Scientist: The residue that stands out at this site is an asparagine, a polar side chain amid the isoleucines and leucine of a helix. It belongs to our target, a pseudomurein-binding protein from Methanosphaera, or possibly one domain of it.

The target sequence: MKIKKRIKAKLTKNEYRSIVDKVIQYNQRHGKLPTYITFEDEKIYKNEYMEAIEYANKFILENGRNPEKVVIYEKKHNH

The starting nanobody: QVQLVESGGGLVQPGGSLRLSCAASGFSISNYSMSWVRQAPGEGFEWVSSISSSGTTRDGDSAKGRFTTSRDDAKNTLYLQMSNLQPEDTGVYYCATYKYLEGLWVIYSWGQGTQVTVSS

Predicted complex (target, then binder):
């Protein structure tokens, strides 16, 4: 059985940075990564934002520039 | 808003020196590690050096003995002092800020680059 990939959000450069800021700020305040963050009425869970950050890192290291868009893919929870 | 701008590049003869600066705006560098990374024409990125938020430096093989990395958190700026430059040091030099969070590396910002050309 193949894993379905559903798009949860398509982030602009600035929206992605806002998500990263929320993760960093939570970590600074609480000493751990958030289980999820909220973006536009969506919960973006840890495995979802970690995958997005890894994609952005790889894009930067491959292309020498920030990505213009970052896609958040829904991970299996209650799907 | 969040931006890194490198400067100080240029054309220099072999054996010469240059000092690169990377000015950050829209955030404080004090909580981040920072790196210099370079790219020669037609090649991939090469790590040059890193400096931790506490000021501890790590140098890549190309930088050892010739380049000195420093930071001035009050001026929100990263520096690279390069000496005894050779043609193989030619490339675009980028600065980056990053943070390690529980097994997750985050590149927070990546600079615009400054050209260094070493030519006789």
């Amino acid at each position: 059985m193949k894993i379905k990939k559903r798009i949860k959000a398509k982030l602009t450069k600035n929206e992605y940075r806002s998500i990263v800021d929320k993760v960093i700020q939570y970590n600074q305040r609480h000493g751990k990564l958030p289980t999820y963050i909220t973006f536009e009425d969506e919960k973006i869970y840890k495995n979802e934002y970690m995958e997005a950050i890894e994609y952005a890192n790889k894009f930067i290291l491959e292309n020498g520039r920030n990505p213009e868009k970052v896609v958040i893919y829904e991970k299996k929870h209650n799907h | 808003q969040v931006q890194l701008v490198e400067s100080g590049g240029g054309l220099v003869q072999p054996g010469g020196s240059l000092r690169l600066s990377c000015a950050a705006s829209g955030f404080s560098i004090s909580n981040y590690s920072m790196s210099w990374v370079r790219q020669a024409p037609g090649e991939g990125f090469e790590w040059v050096s890193s400096i931790s938020s506490s000021g501890t430096t790590r140098d890549g093989d190309s930088a050892k003995g010739r380049f000195t990395t420093s930071r001035d958190d009050a001026k929100n700026t990263l520096y690279l002092q390069m000496s005894n430059l050779q043609p193989e040091d030619t490339g675009v030099y980028y600065c980056a800020t990053y943070k390690y969070l529980e097994g997750l590396w985050v590149i927070y910002s990546w600079g615009q680059g400054t050209q260094v050309t070493v030519s006789s």

Colleague: That is the target's Asn57, numbering each chain sequentially rather than by an antibody scheme. The nanobody meets the site mainly through CDR3, helped by framework residues. Every structure and binding change here is computed, and none is measured.

Scientist: With the starting nanobody as our template, what does Y32V/L101Y/S109N do?

Colleague: Predicted affinity is far lower. Leu101 in CDR3 rests against the target's Ile24, Asn27 and Leu33, while the binder's Tyr32 and Ser109 only graze the surface. Tyrosine may be too bulky at 101, but the design has no reliable pose to check.

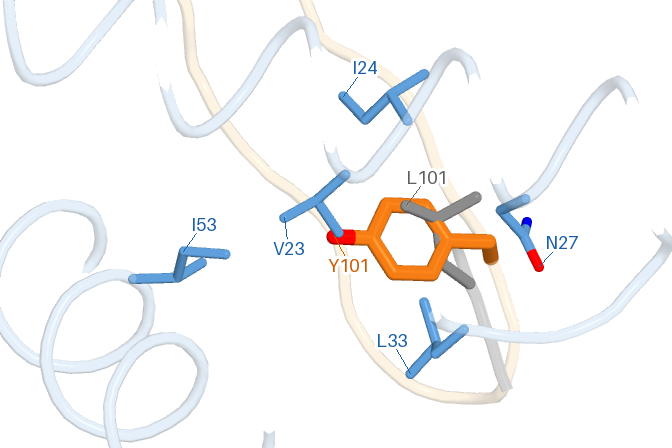
L101Y beside the target's Ile24, Asn27 and Leu33, with the old side chain gray, the new one orange and target residues blue. These views use one predicted model apiece and draw its polar contacts as dashes; the description keeps to bonds found in a majority of the models.

Scientist: And L101F/V106T/I107L?

Colleague: It is predicted to bind much more weakly, again without a trustworthy pose. In the template's CDR3, Val106 touches the target's Ile53, and Ile107 lies against Asn57, Ile60 and Leu61. The swaps change the shape or polarity of three hydrophobic anchors at once, so none can be singled out.

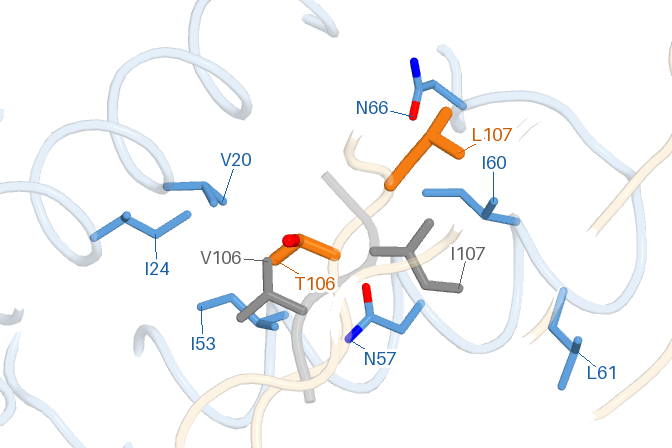
I107L and V106T with the target's Ile53, Asn57, Ile60 and Leu61.

Scientist: How does N31S/V106H/I107M fare?

Colleague: It is far inferior by the score, and its placement is uncertain. Asn31 in CDR1 only brushes the target's Gln28. I suspect the other swaps more: polar histidine and flexible methionine replace compact, branched side chains on a greasy surface.

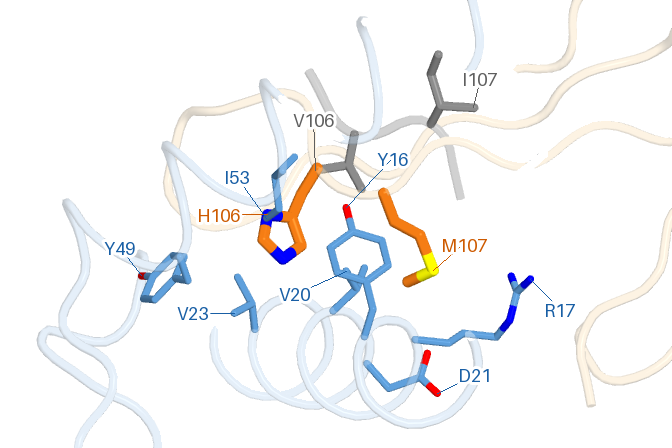
I107M and V106H, laid onto the earlier design's pose, with the target's Val20, Tyr49 and Ile53.

Scientist: What about L104F/I107T?

Colleague: That pair is predicted to destabilize the complex greatly. In CDR3, Phe104 keeps leucine's contacts with the target's Met50 and Ile53 and adds Glu54. Thr107 keeps the backbone hydrogen bond to Asn57 and adds another bond there, but no longer reaches Leu61. The new bond may be poor compensation for lost hydrophobic packing.

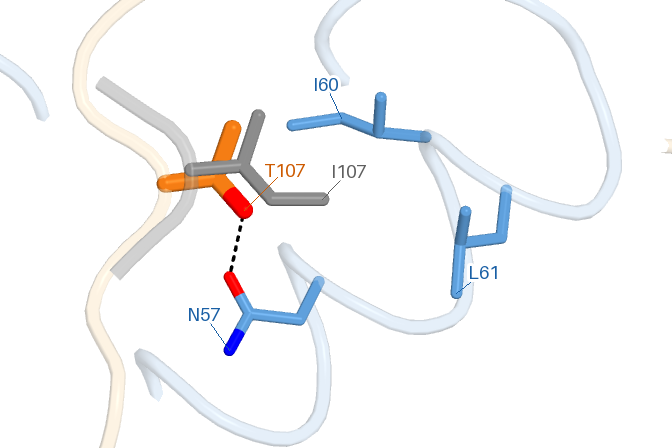
I107T with the target's Asn57, Ile60 and Leu61.

Scientist: Suppose it is I107T/Y108Q.

Colleague: Predicted affinity is much lower, and no dependable pose emerges. The template's Tyr108, in CDR3, packs against the target's Val20 and Asp21 and hydrogen-bonds to Asp21, while its backbone bonds to Arg17. These swaps probably strip too much nonpolar surface from the loop.

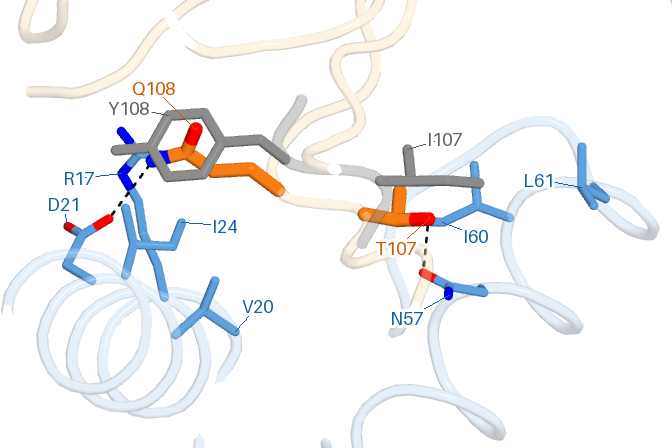
Y108Q and I107T with the target's Arg17, Val20, Asp21, Asn57 and Ile60.

Scientist: Where does Y32R/K99D/S109L land?

Colleague: It is far inferior by the score. Lys99 in CDR3 leans on the target's Ile24, presumably through its hydrocarbon stem, which short, charged aspartate lacks. With no credible pose and two other swaps, that remains a guess.

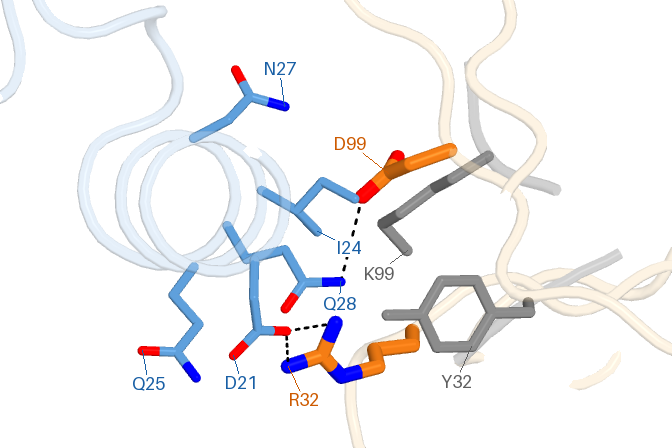
K99D and Y32R with the target's Asp21, Ile24 and Gln28.

Scientist: And E102L/V106L/Y108W?

Colleague: This design is predicted to bind far more weakly, and cannot be placed with confidence. Glu102 in CDR3 touches the target's Lys32 and Leu33 and hydrogen-bonds to the Leu33 backbone, which a leucine side chain cannot do. Tryptophan also removes the hydroxyl at 108, so two polar links are at risk.

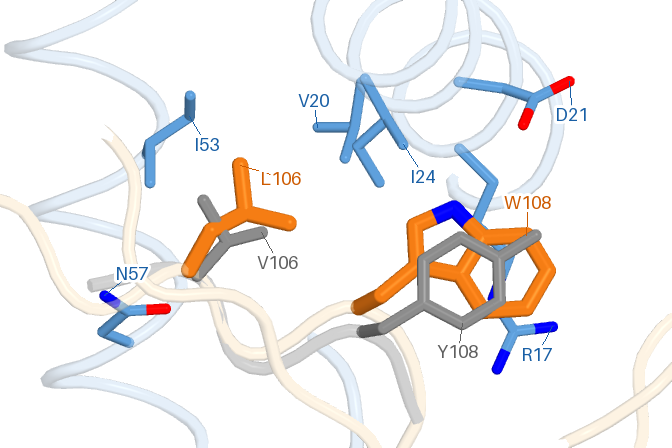
Y108W and V106L with the target's Val20, Asp21, Ile24 and Ile53.

Scientist: What comes of Y108F/S109G?

Colleague: Predicted affinity is sharply lower. Phe108 keeps the backbone bond to the target's Arg17 and packs more widely, now against Arg17 and Ile24 too, but loses the hydrogen bond to Asp21. That suggests the hydroxyl matters, although glycine, still only skimming Arg17, could also loosen the loop.

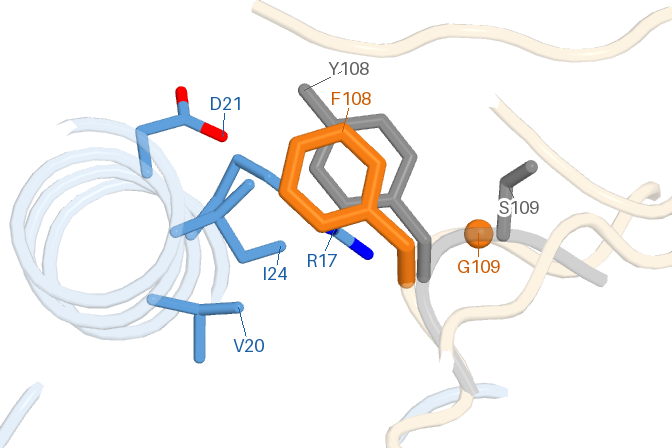
Y108F and S109G with the target's Arg17, Val20, Asp21 and Ile24.

Scientist: How about E102D/V106L?

Colleague: It is predicted to destabilize the complex severely. The shorter Asp102 loses the bond to the target's Leu33 backbone. Leu106 reaches beyond Ile53 to the target's Val20, Val23 and Ile24, yet the binder's Ile107 loses Leu61 and its backbone bond to Asn57, and Tyr108 loses its bond to Asp21. Leucine may be gaining room by displacing its neighbors.

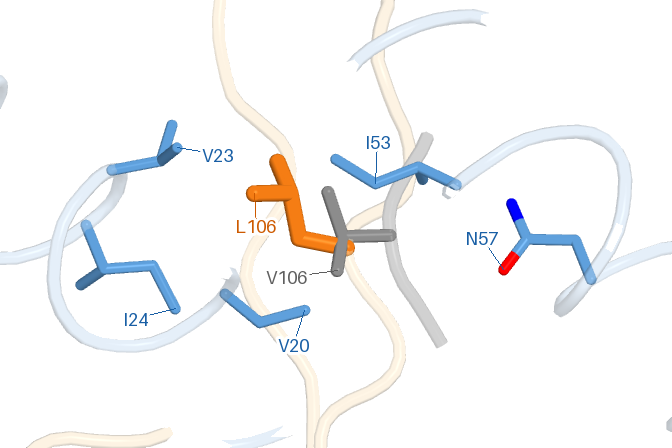
V106L with the target's Val20, Val23, Ile24 and Ile53.

Scientist: And E102D/S109K?

Colleague: Predicted affinity is again far lower, this time without a convincing pose. Aspartate may fall short of the target's Leu33 backbone, and lysine at 109 would put a positive charge near the target's Arg17. Either could contribute.

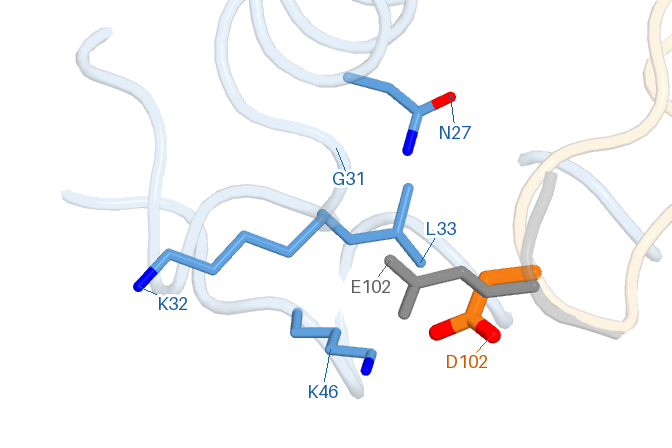
E102D with the target's Lys32, Leu33 and Lys46.

Scientist: What happens with Y32D/L104I?

Colleague: It is predicted to bind more weakly, though the drop is less severe. Asp32 gives up tyrosine's faint touch on the target's Ile24. Ile104 keeps Met50 but trades Ile53 for Glu54, and the binder's Glu102 loses its bond to Leu33. Moving the branch point at 104 may worsen the hydrophobic fit.

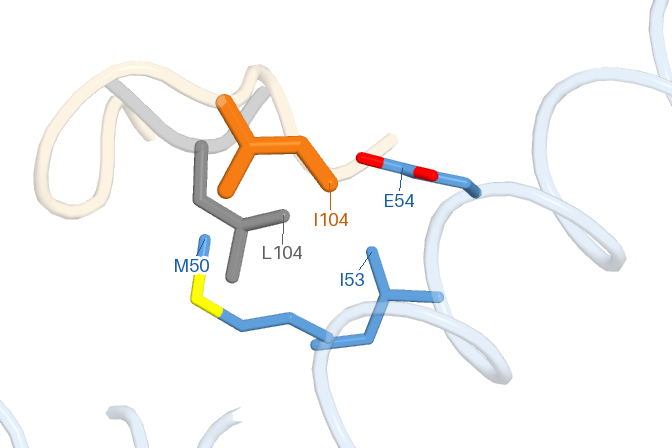
L104I with the target's Met50, Ile53 and Glu54.

Scientist: And Y32P/L104R?

Colleague: By the score it is far inferior, with no reliable pose. Arginine would bring a charge to where leucine meets the target's Met50 and Ile53, and proline could distort CDR1.

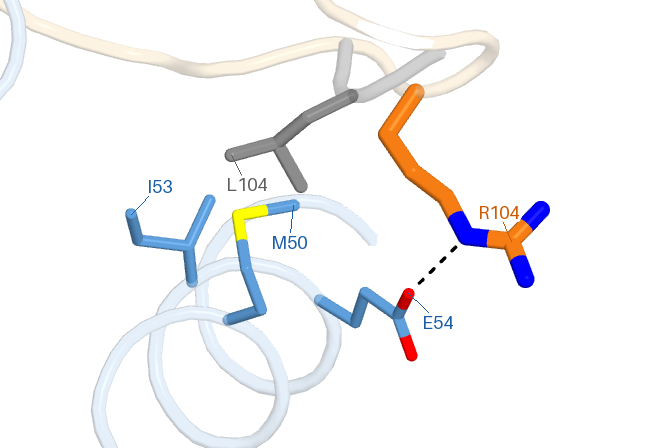
L104R with the target's Met50, Ile53 and Glu54.

Scientist: What does K99L/V106I give?

Colleague: Predicted affinity is higher, and this design becomes the template. Leu99 still touches the target's Ile24 and Ile106 still touches Ile53, while the binder's Leu104 gains Leu33. Isoleucine adds a carbon while keeping valine's branching near the backbone, which may fill space without disturbing the loop.

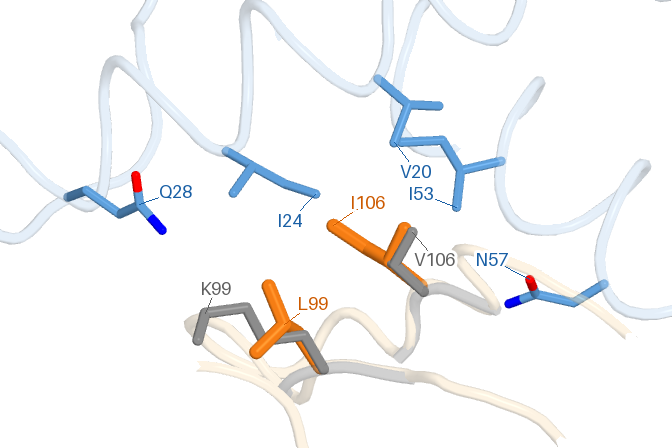
V106I and K99L with the target's Val20, Ile24 and Ile53.

Scientist: On that template, what about Y100R/W105T?

Colleague: It is predicted to stabilize the complex, so both CDR3 swaps join the template. Neither residue at 100 holds a steady contact. Thr105 makes the same backbone bond to the target's Asn57 as tryptophan, so the large ring seems dispensable. The binder's Glu102 loses its touch on Lys32, and the contacts don't explain the gain.

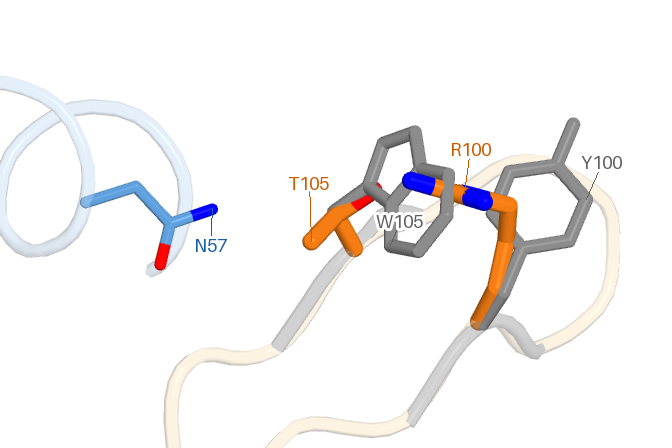
W105T and Y100R with the target's Asn57.

Scientist: And N31D/L99K?

Colleague: Predicted affinity is essentially unchanged, so the template stays. Asp31 grazes the target's Gln28 as asparagine does, and lysine packs against Ile24 as leucine does. A few contacts appear nearby, including the binder's Ile106 with the target's Val20, to no net effect. Position 99 seems to accept either side chain.

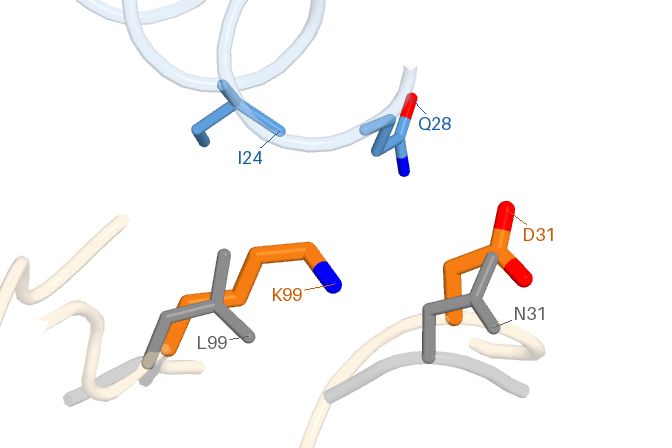
L99K and N31D with the target's Ile24 and Gln28.

Scientist: How does L101N/Y108F compare?

Colleague: It is predicted to bind much more weakly. Asn101 trades packing on the target's Asn27 and Leu33 for a hydrogen bond to the Gly31 backbone. Phe108 retains only Ile24, losing Val20 and the bonds to Arg17 and Asp21. Two anchors appear to weaken together.

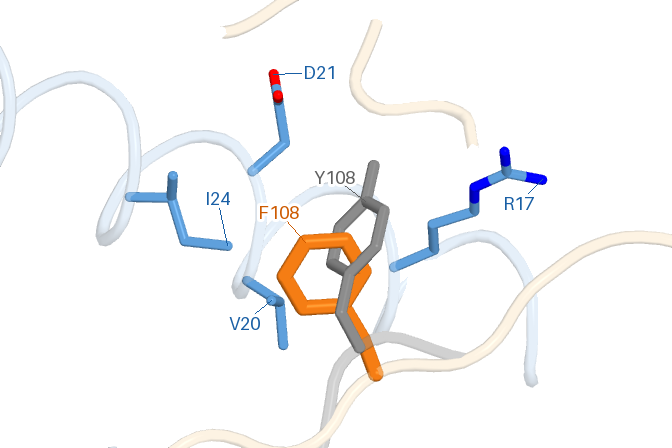
Y108F with the target's Arg17, Val20, Asp21 and Ile24.

Scientist: And L99I/Y108L?

Colleague: That design is inferior by the score. Ile99 keeps the target's Ile24, but Leu108 only packs against Arg17, giving up tyrosine's hydrogen bonds and its contacts with Val20 and Ile24. The binder's Ser109 gains a bond to Arg17, while Glu102 loses a salt bridge to the target's Lys46. Losing tyrosine is the likelier cause, though no design changes it alone.

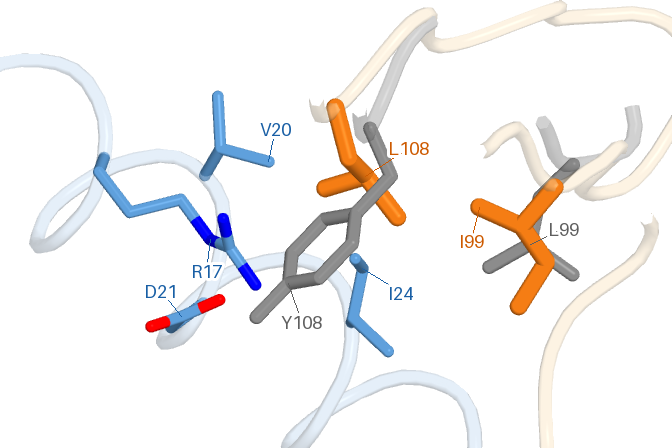
Y108L and L99I with the target's Arg17, Val20, Asp21 and Ile24.

Scientist: What about M34Q/Y98I/L99K?

Colleague: It is predicted to bind more tightly and becomes the template. Positions 34 in CDR1 and 98 in CDR3 make no steady contact before or after, and Lys99 keeps the target's Ile24. The binder's Ile106 gains Val20, Tyr108 gains packing on Asp21, and framework Trp110 adds a backbone bond to Asn66. Glu102 loses its links to Leu33 and Lys46, so those are evidently not essential. The swaps may reposition the loop indirectly.

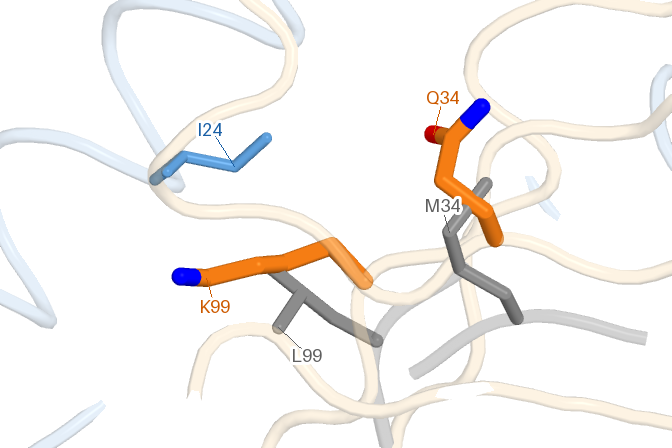
L99K and M34Q with the target's Ile24.

Scientist: Which design is best overall?

Colleague: That last one, carrying M34Q/Y98I/Y100R/W105T/V106I relative to the start. Its predicted affinity is far higher, and its modelled interface is confident.

Its sequence: QVQLVESGGGLVQPGGSLRLSCAASGFSISNYSQSWVRQAPGEGFEWVSSISSSGTTRDGDSAKGRFTTSRDDAKNTLYLQMSNLQPEDTGVYYCATIKRLEGLTIIYSWGQGTQVTVSS

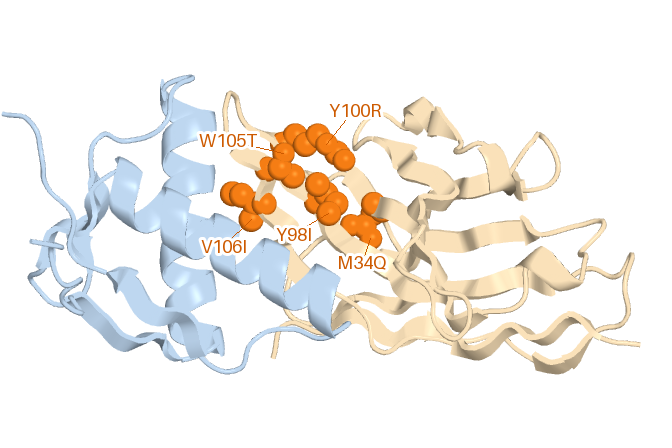
The final complex, with the target pale blue, the binder pale orange and side chains that differ from the start as orange spheres.

Scientist: So what does this target want from a binder?

Colleague: The predictions favor a CDR3 that lays branched hydrophobic side chains across the helices: Leu101 against the target's Asn27 and Leu33, Leu104 against Leu33, Met50 and Ile53, Ile106 against Val20, Ile24 and Ile53, and Ile107 against Ile60 and Leu61. The binder's backbone at 105 and 107 bonds to Asn57, Tyr108 supplies a ring and a hydroxyl for Asp21, and Ser109 bonds to Arg17. Framework Phe45 and Trp110 cover the target's Leu61 and Gly64, and lysine or leucine at 99 serves for Ile24.

The predictions disfavor polar or aromatic replacements for those hydrophobic anchors, rearranged branching such as leucine at 106, and any tested substitute for Tyr108. Because the swaps come in groups, these are patterns rather than isolated effects. The designs with higher predicted affinity keep those anchors nearly intact and mostly vary the positions around them.